User: The target is a response regulator receiver protein from Cyanophyceae, and the binder is a minibinder of 92 residues.
Target sequence: MKQILVIDDDAGIRDIIRFSLIALTDWNVLTAASGEEGLTIAYLHQPDAILLDMMMPNMDGAMTFEQLQVNEQTCNIPTILLTAKASPSEQLLKQGIKGWIVKPFKAKLLAAQIRAILHWQ
Starting binder sequence: SEIEEVEEEAKHPTMASLKKLERMLDELLDEAKGADAGDKALIRRLERKFKRLGSINAEAYDKVRGDPKMHRQAMKSFRVFLRIHEALMALQ

A model of the two together, with the target as the first chain:
Amino acid sequence: MKQILVIDDDAGIRDIIRFSLIALTDWNVLTAASGEEGLTIAYLHQPDAILLDMMMPNMDGAMTFEQLQVNEQTCNIPTILLTAKASPSEQLLKQGIKGWIVKPFKAKLLAAQIRAILHWQ
Amino acid sequence: SEIEEVEEEAKHPTMASLKKLERMLDELLDEAKGADAGDKALIRRLERKFKRLGSINAEAYDKVRGDPKMHRQAMKSFRVFLRIHEALMALQ
């Protein structure tokens, strides 16, 4: 059973993602409302993947990903970005993100997009 | 059946069909909260209904997310759905 951590400060987006994944998969879904909370949960719970929103107050998605990468306990957790832009910056691609999902996304397709990016069955 | 009706309606949702989905989810929540953890057959039946209504609600949402009024109605169903999930997890 896969475990996914969703890091997004928007409660509505967290609910939609959680709902979509619970309805369409057997995955366990953890949520965080900030980058700082997300780092703690990633470290303690060791999710199989992270969905990371790019636009958050204080600690944005780029800063959060950087902190995930410098921590030996979390640097190998595959991370997918949630972004309004068509693609992430070249710097983020070089840092090793696994892919991205453009917002707004279709709730019923979210699990399939994650599987495709991560090469999950 | 009523589930088959809302499944077909989810292809072209209306405010009425979205409210019907919420009512069906509210009823499922009541069933889950009242269920005996030892009644495994009931729990399995509730889990199947939960997944079926979840899929139906996801399709309806994809069709209505651009309309602010229908979006708010669909979000009510999402919140009830999450409460059902918590209730079913408590039966394990």
């Amino acid at each position: 059973m896969k475990q996914i951590l969703v890091i997004d400060d928007d409660a509505g987006i967290r609910d939609i993602i959680r709902f979509s994944l619970i309805a369409l998969t057997d995955w366990n879904v953890l949520t965080a409302a900030s980058g700082e909370e997300g780092l703690t949960i990633a470290y303690l719970h060791q999710p199989d993947a992270i969905l990371l929103d790019m636009m958050m107050p204080n600690m944005d998605g780029a800063m959060t990903f950087e902190q995930l990468q410098v921590n030996e306990q979390t640097c190998n957790i595959p991370t997918i970005l949630l972004t309004a832009k068509a693609s992430p910056s070249e710097q983020l691609l070089k840092q090793g993100i696994k892919g991205w999902i453009v917002k707004p996304f279709k709730a019923k397709l979210l699990a399939a997009q994650i599987r495709a990016i991560l090469h999950w069955q | 059946s009523e589930i088959e009706e809302v499944e077909e309606e989810a292809k072209h949702p209306t405010m009425a069909s979205l409210k019907k989905l919420e009512r069906m989810l509210d009823e499922l929540l009541d069933e889950a909260k009242g269920a005996d953890a030892g009644d495994k057959a009931l729990i399995r039946r509730l889990e199947r209904k939960f997944k079926r209504l979840g899929s139906i609600n996801a399709e309806a949402y994809d069709k209505v997310r651009g309309d602010p009024k229908m979006h708010r109605q669909a979000m009510k169903s999402f919140r009830v759905f999450l409460r059902i999930h918590e209730a079913l997890m408590a039966l394990q």
Structures and outcomes alike are computed here: each verdict comes from a model's predicted structure and interface, not from a laboratory measurement. Take D62N in the binder's helix 3 together with R65F in the loop after it. Would this variant be a stronger or a weaker candidate for binding the target?

Advisor: Weaker, by prediction, so the start remains the running best. D62N removes a negative charge and R65F trades a positive charge for an aromatic ring. Neither the start nor the variant has a dependable predicted placement on the target, so contacts cannot explain the drop.

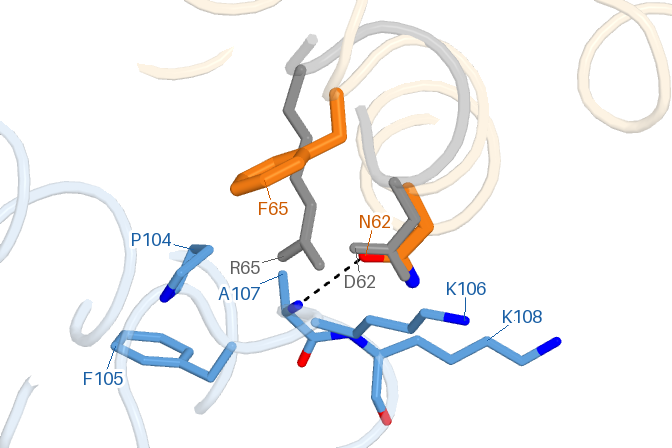
Binder edits D62N and R65F near target residues P104, F105, K106, A107 and K108, with old side chains gray, new ones orange and the target's residues blue. These views use one predicted model apiece and draw its polar contacts as dashes; the discussion ignores those that don't recur across predictions.

User: Where does the E59M, F81Y variant land relative to the running best? E59 is in helix 3, F81 in helix 4.

Advisor: Below it, the model predicts, and the start stands. E59M gives up a negative charge, while F81Y adds a hydroxyl to an aromatic ring. The binder is still not placed reliably before or after, so the cause stays open.

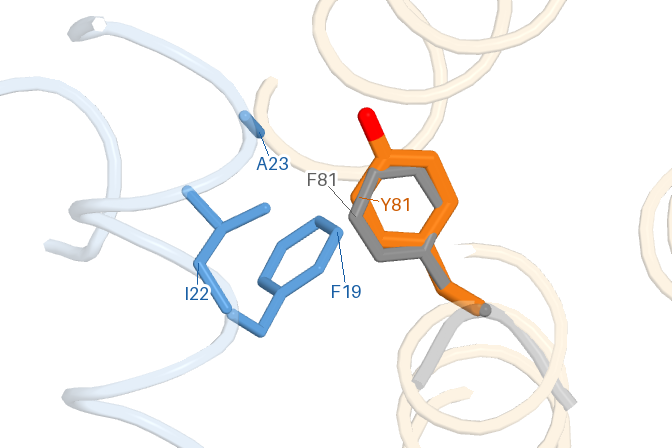
Binder edit F81Y near target residues F19, I22 and A23.

User: May I ask whether the K51Q, H85I variant binds the target less or more avidly than the running best? K51 is in helix 3, H85 in helix 4.

Advisor: Less avidly, as predicted, and neither edit is kept. K51Q removes a positive charge; H85I replaces a polar ring with a branched, nonpolar chain. Again there is no trustworthy pose on either side of the change, so no contact can be blamed.

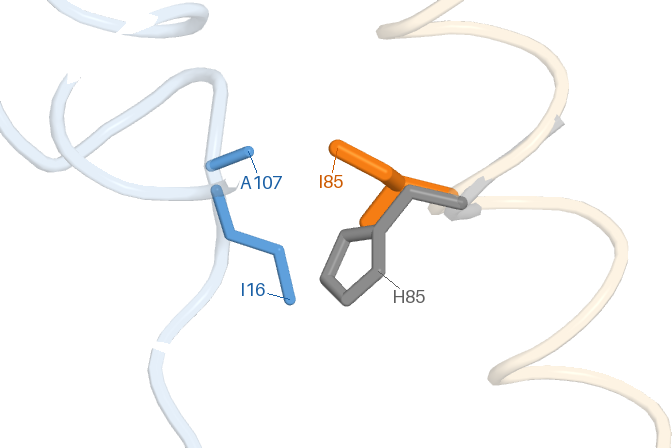
Binder edit H85I near target residues I16 and A107, with the old binder laid onto the new pose.

User: Would the R65M, H85F variant be a stronger or a weaker candidate?

Advisor: Far stronger, by prediction, and both edits are carried forward. The binder now has a confident modelled placement. M65 lies against the target's P104 and K106, and F85 rests on I22. A likely reason is that both new side chains are nonpolar and suit the carbon-rich surfaces they meet. The edits came together, so their shares are unknown.

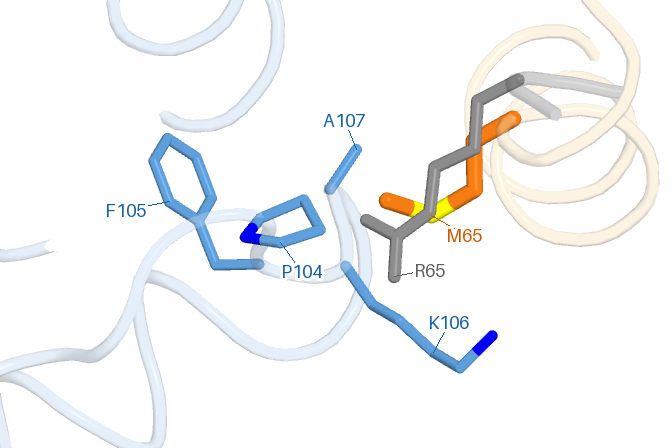
Binder edit R65M near target residues P104, F105, K106 and A107.

User: Where does the E59W, F85K variant land relative to the running best?

Advisor: Far below it, in the prediction; M65 and F85 stay. In the running best, E59 touches the target's K108 and forms a salt bridge with it, while F85 covers I22. The variant loses its reliable placement. Tryptophan cannot supply E59's negative charge, and a charged lysine is probably a poor partner for I22, though the two effects are not separated.

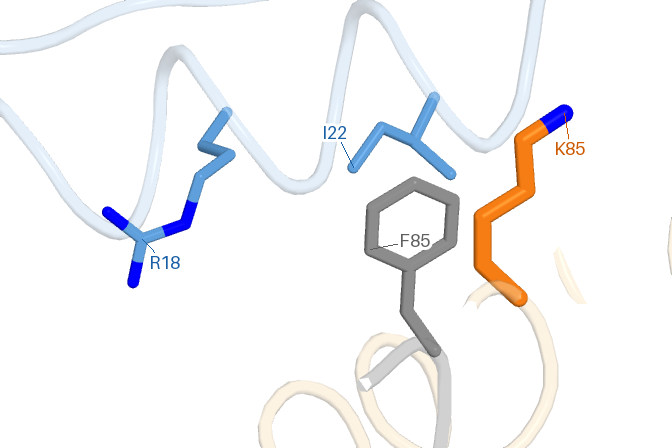
Binder edit F85K near target residues R18 and I22.

User: Does the Y61M, F78E variant bind less or more avidly than the running best? Y61 is in helix 3, F78 in helix 4.

Advisor: Far less avidly, the model predicts, so it is dropped. Y61 had been against the target's A107, and F78 against I16 and F19. With both changed, no dependable pose remains. Glutamate's charge probably sits badly beside nonpolar I16 and F19; what Y61M contributes cannot be told apart.

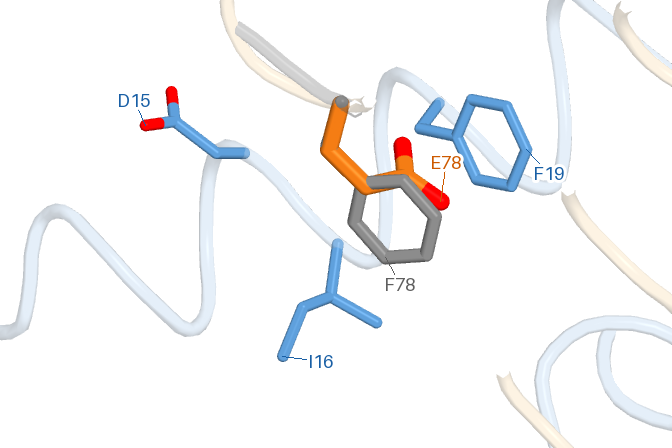
Binder edit F78E near target residues D15, I16 and F19, with the variant laid onto the earlier design's pose.

User: Would the Y61A, M65I variant be a stronger or a weaker candidate?

Advisor: Much weaker, by prediction, and the running best is unchanged. Y61 had met the target's A107, and M65 had met P104 and K106; the variant has no trustworthy placement. Alanine is probably too small to replace tyrosine's contact. Isoleucine is nonpolar like methionine, so its part in the loss is less clear.

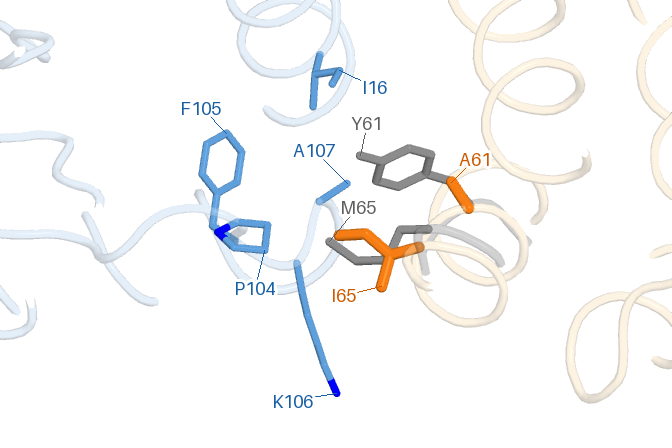
Binder edits M65I and Y61A near target residues I16, P104, F105, K106 and A107.

User: Where does the N57L, A87V variant land? N57 is in helix 3, A87 in helix 4.

Advisor: Far above the running best, as predicted, and both edits are carried forward. Position 57 touches the target's F19 before and after, but leucine is nonpolar where asparagine was polar, which plausibly suits an aromatic neighbor better. Position 87 has no lasting target contact with either residue. The contacts alone do not account for so large a gain.

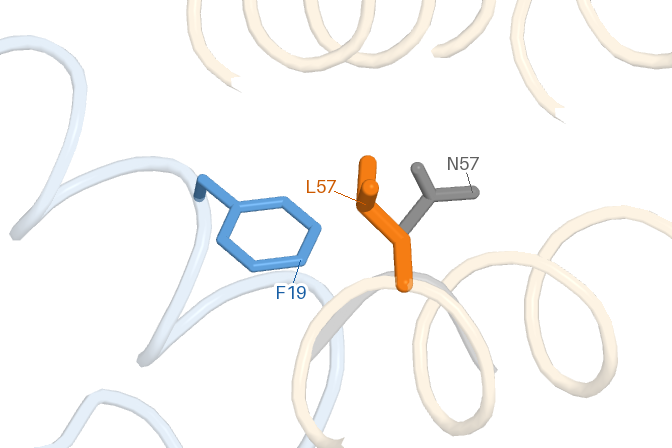
Binder edit N57L near target residue F19.

User: Does the E59Y, L82K variant bind less or more avidly than the running best? L82 is in helix 4.

Advisor: Far less avidly, in the prediction, so neither edit is kept. Y59 still touches the target's K108 but loses E59's salt bridge. L82 had contacted D15 and R18; K82 meets F19 instead. F85 gains F19, yet L57 and A58 lose it, and Y61 loses A107. Losing the charge pairing with K108 may be part of the cost, but the whole interface has shifted.

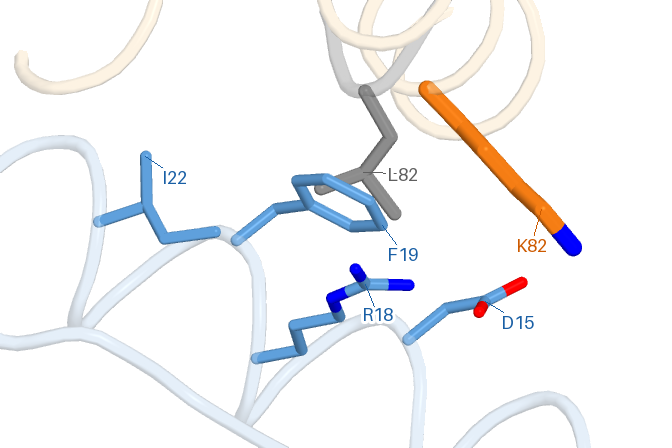
Binder edit L82K near target residues D15, R18, F19 and I22.

User: Would the Y61F, F81M variant be a stronger or a weaker candidate?

Advisor: Much weaker, the model predicts, and the running best stands. Y61 had been against the target's I16 and A107, F81 against F19, I22 and A23. The variant has no reliable pose. Y61F removes only a hydroxyl, while F81M keeps a nonpolar side chain but loses the aromatic ring. Either loss could matter, and nothing here separates them.

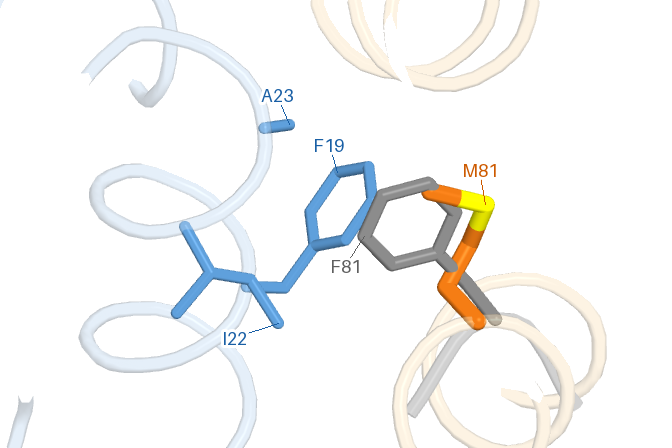
Binder edit F81M near target residues F19, I22 and A23.

User: Where does the A58V, R79K variant land? A58 is in helix 3, R79 in helix 4.

Advisor: Far below the running best, by prediction, and it is set aside. V58 keeps the target's F19 and adds A107 and K108, while position 79 goes from a slight touch on D15 to a salt bridge with it. Elsewhere, M65 loses K106 and M75 loses G12. Those losses seem too modest to explain the size of the fall.

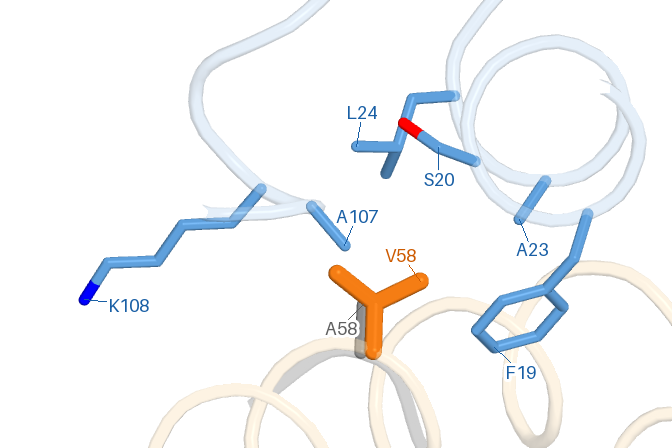
Binder edit A58V near target residues F19, S20, A23, L24, A107 and K108.

User: Does the E59Y, Y61L variant bind less or more avidly than the running best?

Advisor: Far less avidly, as predicted; E59 and Y61 remain. E59 had its salt bridge with the target's K108, and Y61 its contacts with I16 and A107. No dependable placement survives. Y59 cannot provide the negative charge, and L61 is nonpolar but lacks tyrosine's ring and hydroxyl. Both changes may contribute.

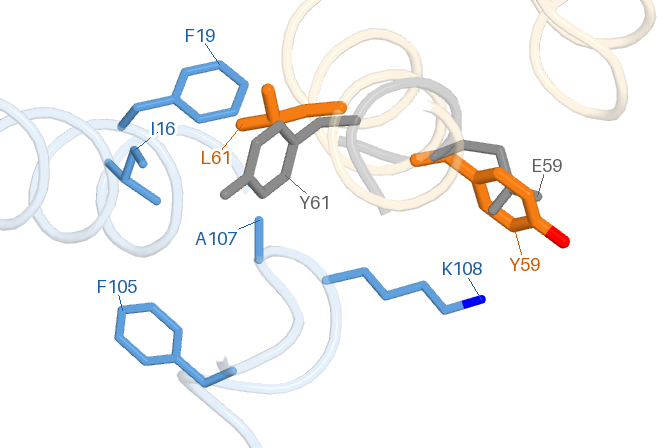
Binder edits Y61L and E59Y near target residues I16, F19, F105, A107 and K108.

User: Would the Y61V, D62G variant be a stronger or a weaker candidate?

Advisor: Much weaker, in the prediction, and the running best is unchanged. Y61 had rested on the target's I16 and A107. The side chain of D62 had hydrogen-bonded to the backbone of A107 and K108, and had also touched K106. Glycine has no side chain to make those bonds, a likely part of the loss, though Y61V changed alongside it. The pose is no longer reliable.

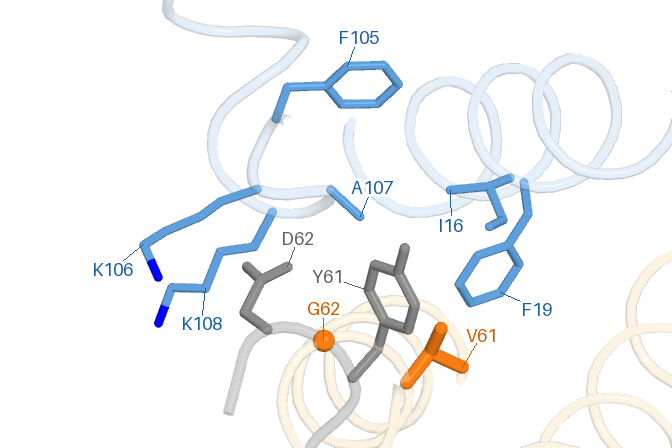
Binder edits D62G and Y61V near target residues I16, F19, F105, K106, A107 and K108.

User: Where does the K51Y, F81K variant land relative to the running best?

Advisor: Far below it, the model predicts, so both edits are dropped. K51's side chain had hydrogen-bonded to the backbone of the target's I22 and T25, while F81 had covered F19, I22 and A23. The confident placement disappears. Putting a lysine charge against that nonpolar patch is a plausible cause, but the loss of K51 is not isolated from it.

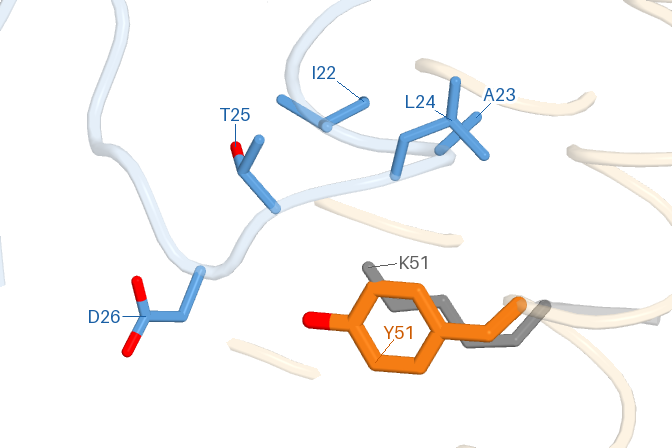
Binder edit K51Y near target residues I22, A23, L24, T25 and D26.

User: Does the A58L, F78I variant bind less or more avidly than the running best?

Advisor: About equally avidly, by prediction, so the running best keeps A58 and F78. L58 retains the target's F19 and adds A23, L24 and A107. I78 keeps F19, gives up I16 and gains D15, while L82 also reaches F19. Against that, K51 loses its bond to the backbone of T25. Gains and losses may roughly cancel.

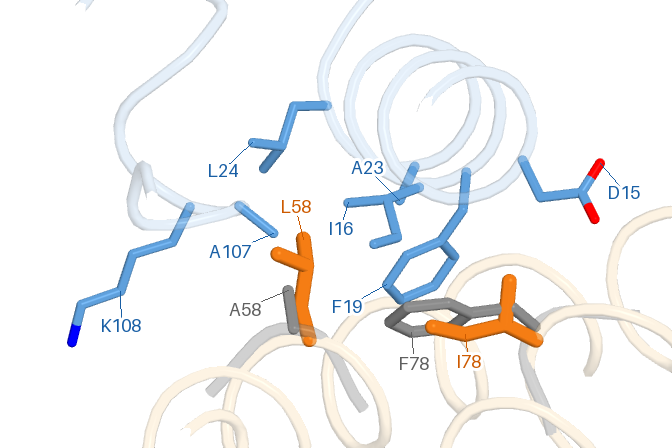
Binder edits A58L and F78I near target residues D15, I16, F19, A23, L24, A107 and K108.

User: Would the A58I, R79A variant be a stronger or a weaker candidate?

Advisor: Much weaker, as predicted, and it is not kept. I58 holds the target's F19 and adds S20, A23, L24, A107 and K108, whereas A79 loses R79's slight touch on D15. M65 leaves P104 and K106, M75 leaves G12, and the binder's K63 comes near K108. Two positive charges close together probably hurt, so extra contacts at position 58 do not guarantee a gain.

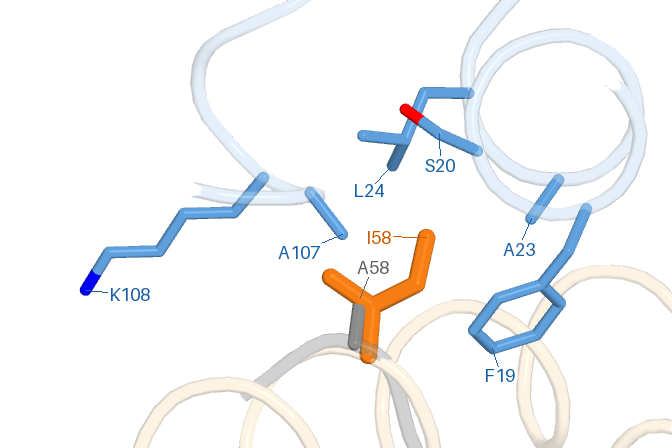
Binder edit A58I near target residues F19, S20, A23, L24, A107 and K108.

User: Where does the Y61G, M75D variant land? M75 is in helix 4.

Advisor: Far below the running best, in the prediction, which therefore stands. Y61 had been against the target's I16 and A107, and M75 against G12 and I16. The variant has no trustworthy pose. Glycine removes the whole tyrosine side chain, and aspartate brings charge to a nonpolar contact; either could be costly.

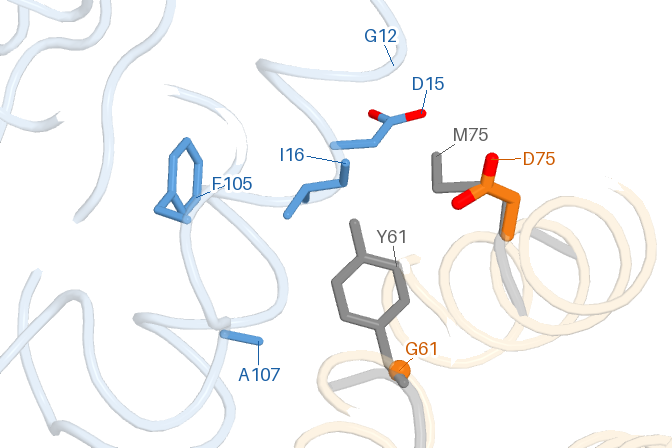
Binder edits M75D and Y61G near target residues G12, D15, I16, F105 and A107, with the variant laid onto the earlier design's pose.

User: Does the R79E, E86M variant bind less or more avidly than the running best? Both positions are in helix 4.

Advisor: Far less avidly, the model predicts, so R79 and E86 stay. R79 had only a slight touch on the target's D15, and E86 on R18; both disappear, and M65 loses K106. R79E puts a negative charge on the side facing acidic D15, which probably does not help. Still, these small contact changes do not fully explain a large fall.

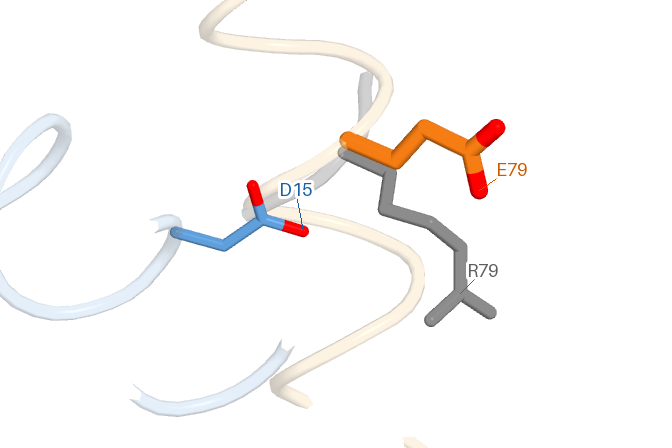
Binder edit R79E near target residue D15.

User: Would the A58V, F78I variant be a stronger or a weaker candidate?

Advisor: Stronger, by prediction, and both edits are carried forward. V58 keeps the target's F19 and adds L24, A107 and K108. I78 holds F19 and exchanges I16 for D15, while L82 gains F19. The added nonpolar contact at position 58 is a plausible reason. With I78 in both variants, valine at 58 is predicted to do better than leucine.

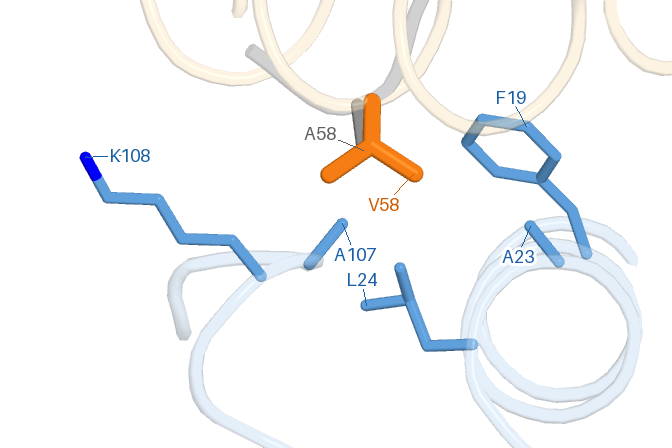
Binder edit A58V near target residues F19, A23, L24, A107 and K108.

User: Which design ranks best overall, and how does it differ from the start?

Advisor: The one just described, carrying N57L, A58V, R65M, F78I, H85F and A87V. It is predicted to be a far stronger candidate than the start, with a confident modelled interface.
Final binder sequence: SEIEEVEEEAKHPTMASLKKLERMLDELLDEAKGADAGDKALIRRLERKFKRLGSILVEAYDKVMGDPKMHRQAMKSIRVFLRIFEVLMALQ

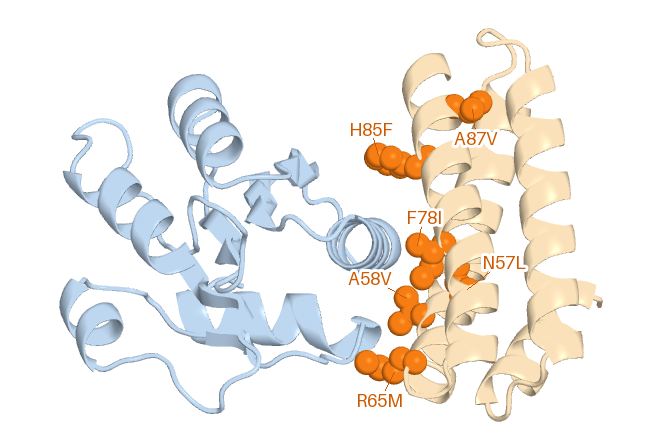
The whole final complex, with the target pale blue, the binder pale orange and the side chains that differ from the start shown as orange spheres.

User: What does this target want from a binder?

Advisor: The predictions favor two binder helices that cover a nonpolar patch around the target's I16, F19, I22 and A23, with helix 3 and the loop after it also reaching P104 to K108.

On helix 4, positions 78, 81, 82 and 85 carry much of that patch. The best design has I78, F81, L82 and F85, along with M75 against I16. Charged replacements at all five positions accompany large predicted losses, always beside a second edit. F81 also fares poorly as tyrosine or methionine, again in pairs.

On helix 3, L57 and V58 supply nonpolar contact. At 58, shape seems to matter more than the number of neighbors touched. Y61 meets I16 and A107, and every replacement tried there falls far behind, including phenylalanine, but never on its own. D62 and K51 use their side chains to bond to the target's backbone, so they are best kept. In the loop, M65 suits P104 and K106.

Charge deserves care at the edges. Keeping E59 is the safer choice given its earlier salt bridge with K108, although that contact is not among those of the final interface. Avoid bringing positive charge near K108. R79 is also best left alone, though its slight contact does not explain why. Most edits were tried in pairs, so these are leanings to test one change at a time, and whether any of these designs really binds is unknown.